Biochemist: The target is a DUF1436 domain-containing protein from Pectobacterium.

Target sequence: MKIYDAIIYEYNDKYFIIQRSRQDKSQAESPSENVALAAALPTNVDITTLGKEALTAIDNYGVVDPAYDPWELKELRKQLCGWVGARSYTGLIKNCRIVLLYKDFDEEKIKVIPFDN

Starting minibinder: DLEEIAREGERAIEEAAEDGENPERNITVGDTTIEVPSAGEEERRRFRRLRRRLPRFVVPLDAEPEVVAIVIRALIPLLRLRRARRRR

Structural biologist: However plausible, the structures and binding effects here are predictions, not measurements.

Biochemist: What does L54K do in the binder?

Structural biologist: Predicted affinity is essentially unchanged, so leucine stays. Both side chains reach from a loop to target P114 and D116. Lysine adds a salt bridge to D116, perhaps offset by the cost of shedding water from the charges.

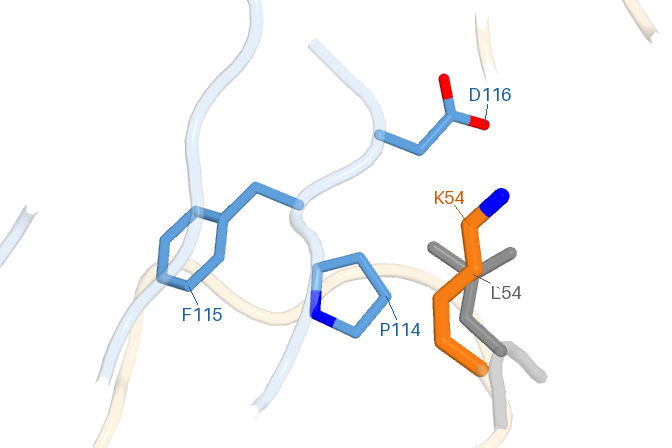
L54K beside target P114, F115 and D116, with the old side chain gray, the new one orange and target residues blue. Only one of the repeated predictions is pictured each time, with dashes for its possible hydrogen bonds; some don't hold up in repeat predictions, and the text doesn't count them.

Biochemist: And V59E?

Structural biologist: It is predicted to weaken binding greatly and is dropped. V59, in the binder's third strand, makes a backbone hydrogen bond with target I110 and rests against it. The mutant cannot be placed reliably, suggesting that a charge suits this hydrophobic spot poorly.

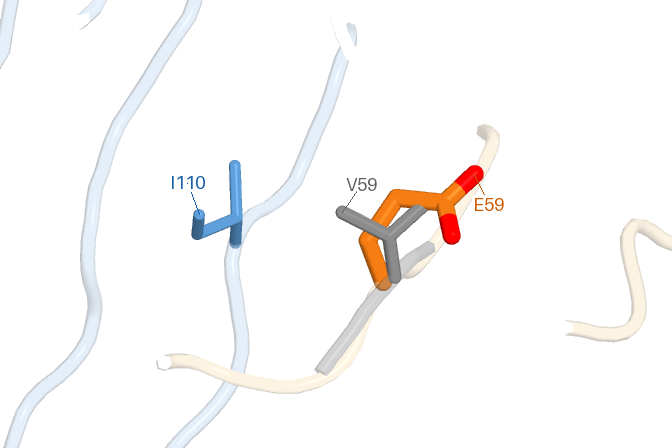
V59E beside target I110.

Biochemist: What about V59Y/P65I/L75M?

Structural biologist: Predicted affinity is far lower, and none is kept. Originally V59 meets target I110, while in the binder's third helix P65 touches target G51, K52 and L55, and L75 touches target P114. No dependable complex emerges, and no single substitution can be blamed.

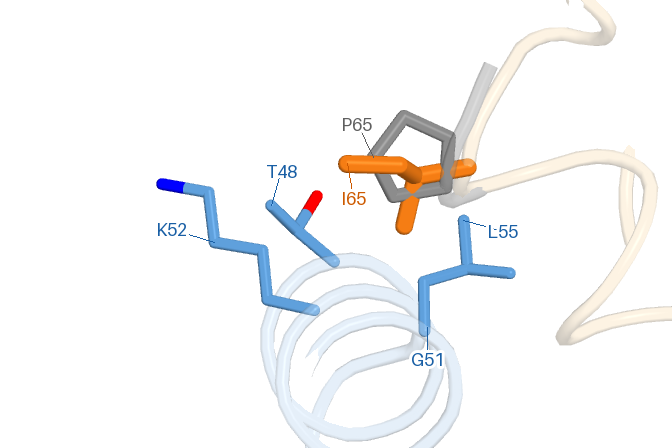
P65I near target T48, G51, K52 and L55.

Biochemist: How does F57D/I72Q/R73E fare?

Structural biologist: It is expected to be a much weaker binder and is discarded. F57 pairs its backbone with target V112, I72 nestles against target I8 and L101, and R73 hydrogen-bonds to the target backbone at T43 and V45. Making I72 polar may contribute, but the mutant's placement is uncertain and the effects are inseparable.

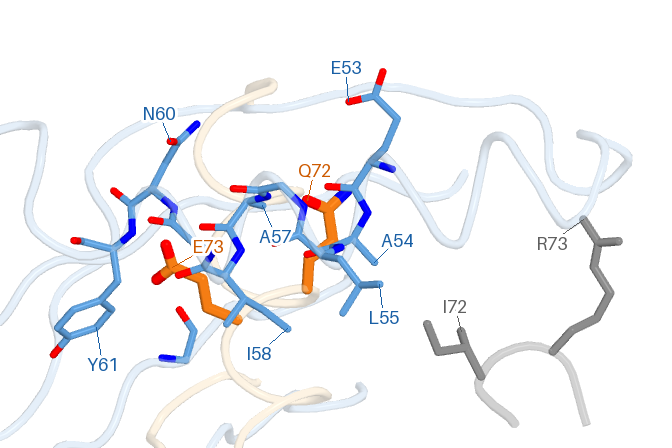
I72Q/R73E laid onto the earlier design's pose, with target D5 and E53 through Y61.

Biochemist: And R73Y?

Structural biologist: Predicted binding holds level, so arginine remains. Tyrosine loses the hydrogen bond to target T43, keeps the one to V45, and lies against target Y15, V45, I47 and L50. That packing may compensate for the loss.

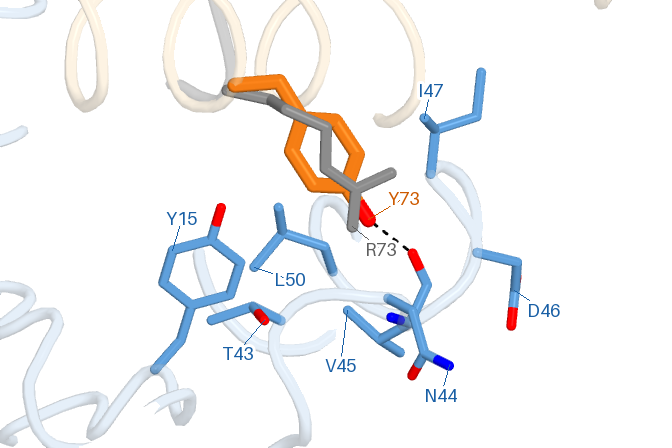
R73Y among target Y15, T43, V45, I47 and L50.

Biochemist: What happens with P60N/P65E/I70A?

Structural biologist: The combination is predicted to impair binding and is set aside. P60 only grazes the target, whereas N60 hydrogen-bonds to target K111. E65 keeps proline's neighbours, but A70 loses isoleucine's contact with target I47, and binder E66 and V68 also lose packing. A looser helix could explain the decline.

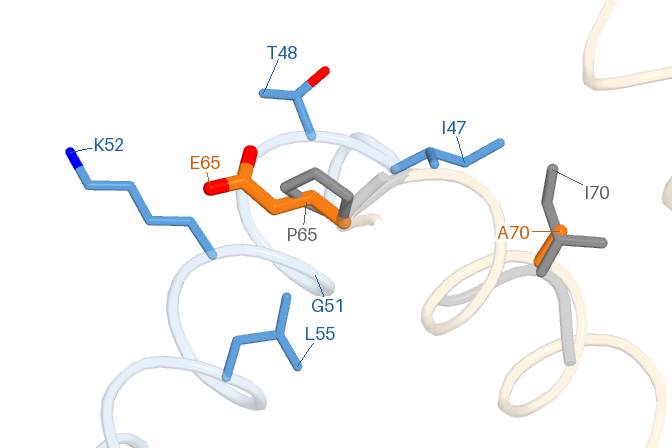
P65E/I70A beside target I47, T48, G51, K52 and L55.

Biochemist: And P65E alone?

Structural biologist: It is predicted to strengthen binding greatly, giving the best design so far. Glutamate touches target G51, K52 and L55 just as proline does, so local contacts don't explain it. Elsewhere, binder L2, E35 and L79 gain contacts with target I47, K109 and R97, respectively, while binder R73 loses its hydrogen bonds. Removing proline may let the helix settle differently. This also implicates P60N, I70A or both in the preceding decline.

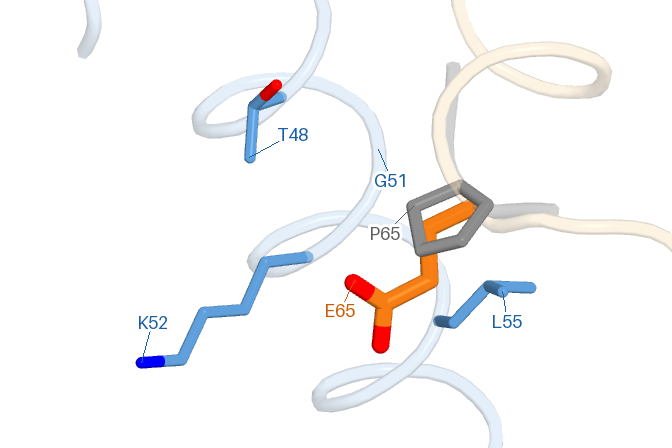
P65E near target T48, G51, K52 and L55.

Biochemist: With E65 in place, what does L75I do?

Structural biologist: Predicted affinity barely moves, and leucine stays. Either isomer sits against target V99 and P114, so this hydrophobic patch seems to accept both shapes.

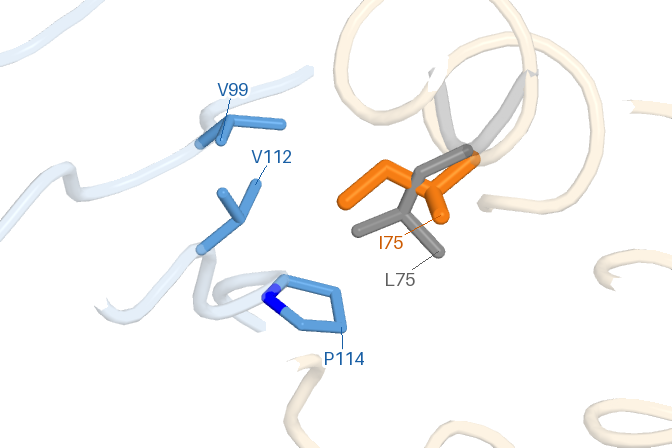
L75I beside target V99, V112 and P114.

Biochemist: What about E65W?

Structural biologist: It is expected to bind about equally well, so E65 is retained. Tryptophan also contacts target G51, K52 and L55. That such different side chains tie suggests the earlier gain owes more to losing proline than to adding charge.

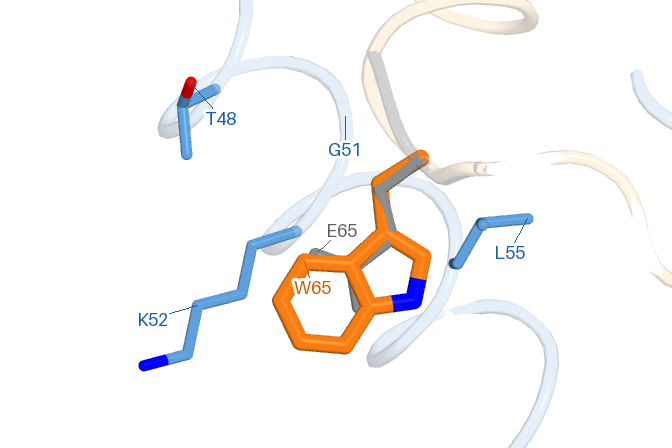
E65W near target T48, G51, K52 and L55.

Biochemist: And F57L?

Structural biologist: No real change in binding is predicted, and phenylalanine stays. The strand's hydrogen bond to target V112 survives, presumably because it joins two backbones and needs no aromatic ring.

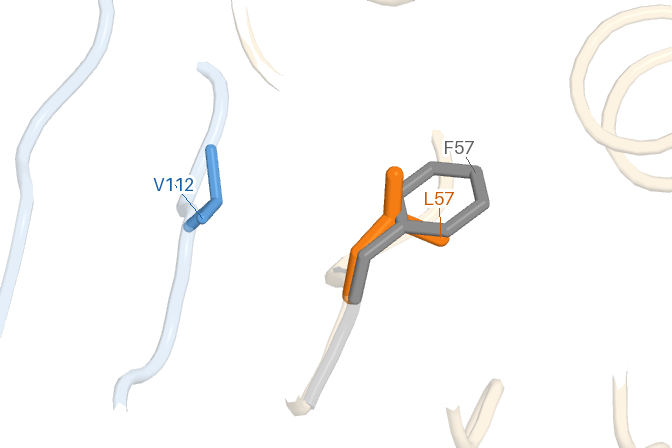
F57L beside target V112.

Biochemist: How about E43P/V59M/E66F?

Structural biologist: This mutant is predicted to impair binding severely and is rejected. Beforehand, binder E43 has no steady target partner, V59 pairs with target I110, and E66 touches target I47 and hydrogen-bonds to target T48. Afterwards there is no trustworthy bound arrangement. Proline could disrupt the second helix, methionine could crowd the strand, and phenylalanine's ring cannot replace that hydrogen bond.

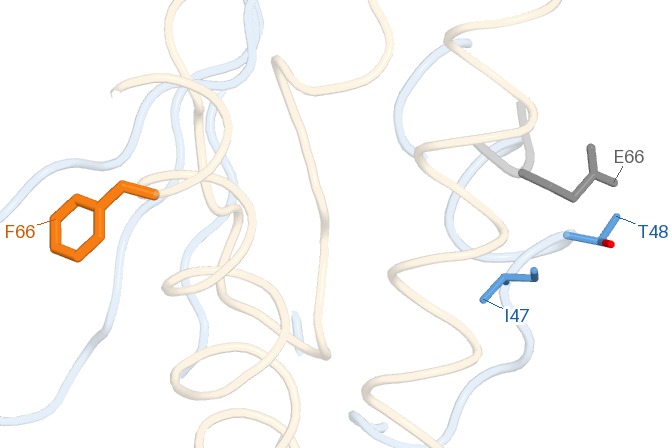
E66F laid onto the earlier design's pose, beside target I47 and T48.

Biochemist: What does R51E/V59I/I70D give?

Structural biologist: Much lower predicted affinity, so it is not carried forward. I59 still pairs with target I110, but E51 loses arginine's faint contact with target D116, and D70 merely brushes target I47. The binder shifts, losing the contacts of its L2 and E35. A charge beside hydrophobic I47 is a plausible cause, though not isolated.

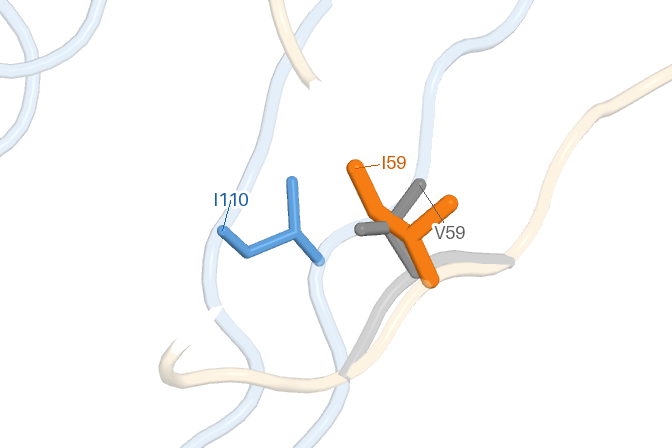
V59I beside target I110.

Biochemist: And E35N?

Structural biologist: Predicted binding is about the same, and glutamate stays. This second-strand position loses its salt bridge to target K109, suggesting that the pair contributes little.

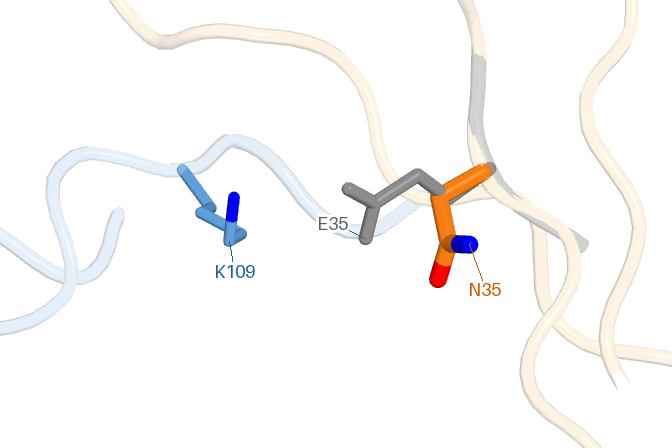
E35N near target K109.

Biochemist: What about R73L?

Structural biologist: It is predicted to weaken binding sharply, so R73 remains. In the best design so far, arginine leans on target I47; leucine meets target Y15 and L50 instead. Binder I76, L79 and L81 lose contacts with target V99, R97 and C96, and binder R80 approaches the similarly charged R97. Since tyrosine is tolerated in the starting design, this position may prefer a long side chain with a polar tip.

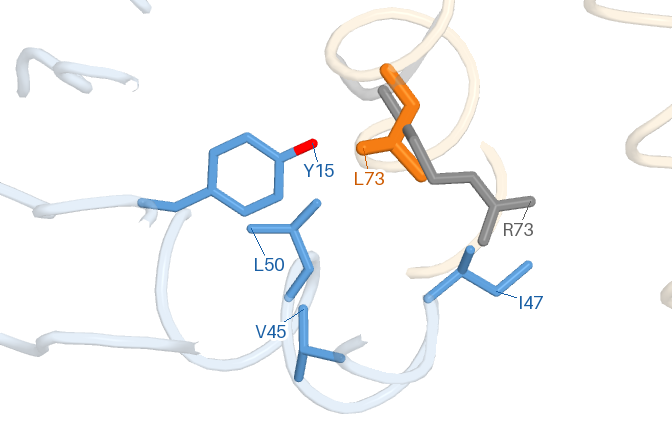
R73L among target Y15, V45, I47 and L50.

Biochemist: What does P37G do?

Structural biologist: It is predicted to improve binding and joins P65E in the best design so far. Neither residue at this second-strand position steadily touches the target. However, binder E43 gains a hydrogen bond to target Y102, while binder R49 meets target F115 and pairs backbones with target D116. Glycine's flexibility may let the following segment reach them.

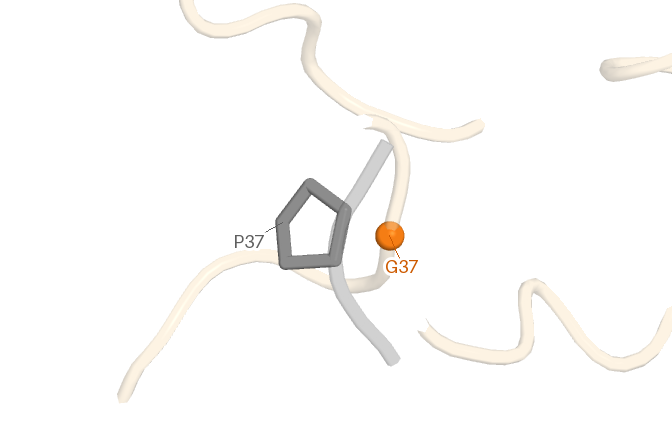
P37G, with no target residue close enough to draw.

Biochemist: And S38H next door?

Structural biologist: Predicted affinity is lower, so serine stays. Neither loop residue holds a target contact, so the effect seems indirect. Binder R49 loses its backbone bond to target D116, binder F47 and L61 lose some packing, and binder R56 comes near the positive target K111.

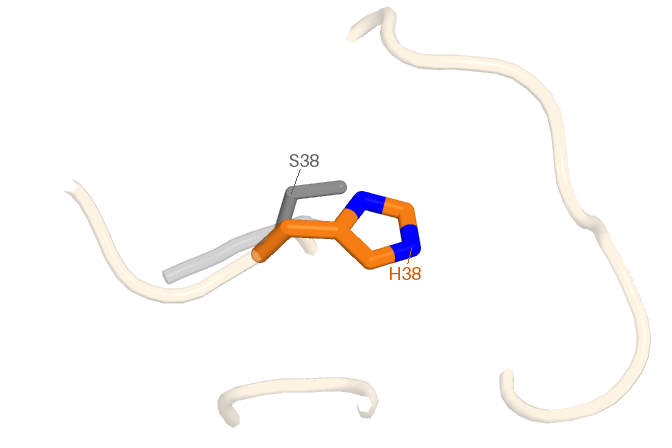
S38H, with no target residue near enough to show.

Biochemist: How does R51Y/E66Q/R88T fare?

Structural biologist: It is expected to be a stronger binder, and all three are kept. Where R51 only skims target D116, Y51 lies along target P114, F115 and D116 and makes a backbone hydrogen bond with P114. Q66 preserves glutamate's contacts with target I47 and T48, and binder position 88 has no steady partner either way. Tyrosine anchoring its loop is the likeliest explanation, but no mutant isolates it.

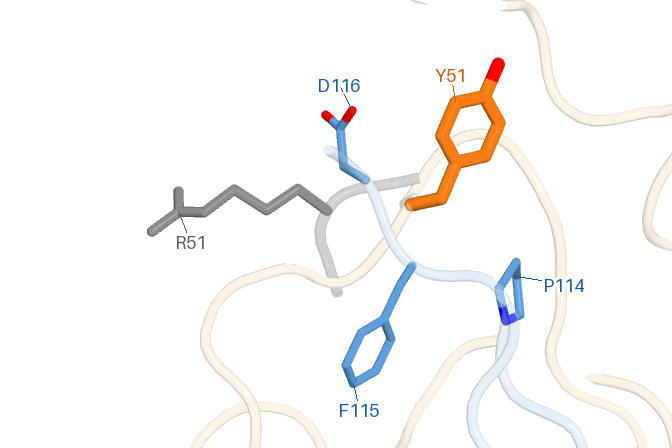
R51Y beside target P114, F115 and D116.

Biochemist: Which design is best overall?

Structural biologist: The one carrying P37G/R51Y/P65E/E66Q/R88T. Its predicted affinity is far higher than the starting design's, and its interface is modelled with confidence.

Its sequence: DLEEIAREGERAIEEAAEDGENPERNITVGDTTIEVGSAGEEERRRFRRLYRRLPRFVVPLDAEEQVVAIVIRALIPLLRLRRARRRT

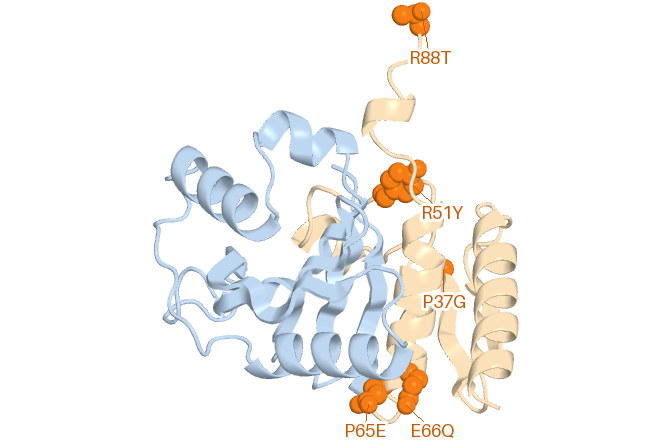
The final complex, with the target pale blue, the binder pale orange and side chains that differ from the start as orange spheres.

Biochemist: So what does this target want from a binder?

Structural biologist: The predictions favor backbone pairing of binder positions 57, 59 and 61 with target V112, I110 and E108. Position 57 accepts phenylalanine or leucine, but valine is safest at 59: every mutant replacing it fares badly, although only V59E isolates the position.

They also favor a hydrophobic helix face, with A69 and I70 on target I47, I72 on target I8 and L101, and L75 and I76 around target V99. Position 65 takes glutamate or tryptophan over proline, 66 suits a polar side chain that bonds to target T48, and 73 accepts arginine or tyrosine. Glycine at 37 appears to help binder residues 43 to 51 reach target Y102 and P114 through D116, where tyrosine at 51 offers a broad packing surface.

The predictions argue against glutamate at 59, leucine at 73, histidine at 38 and, less certainly, shrinking I70 or making I70 or I72 polar. Adding or removing a salt bridge at binder position 54 or 35 makes little predicted difference.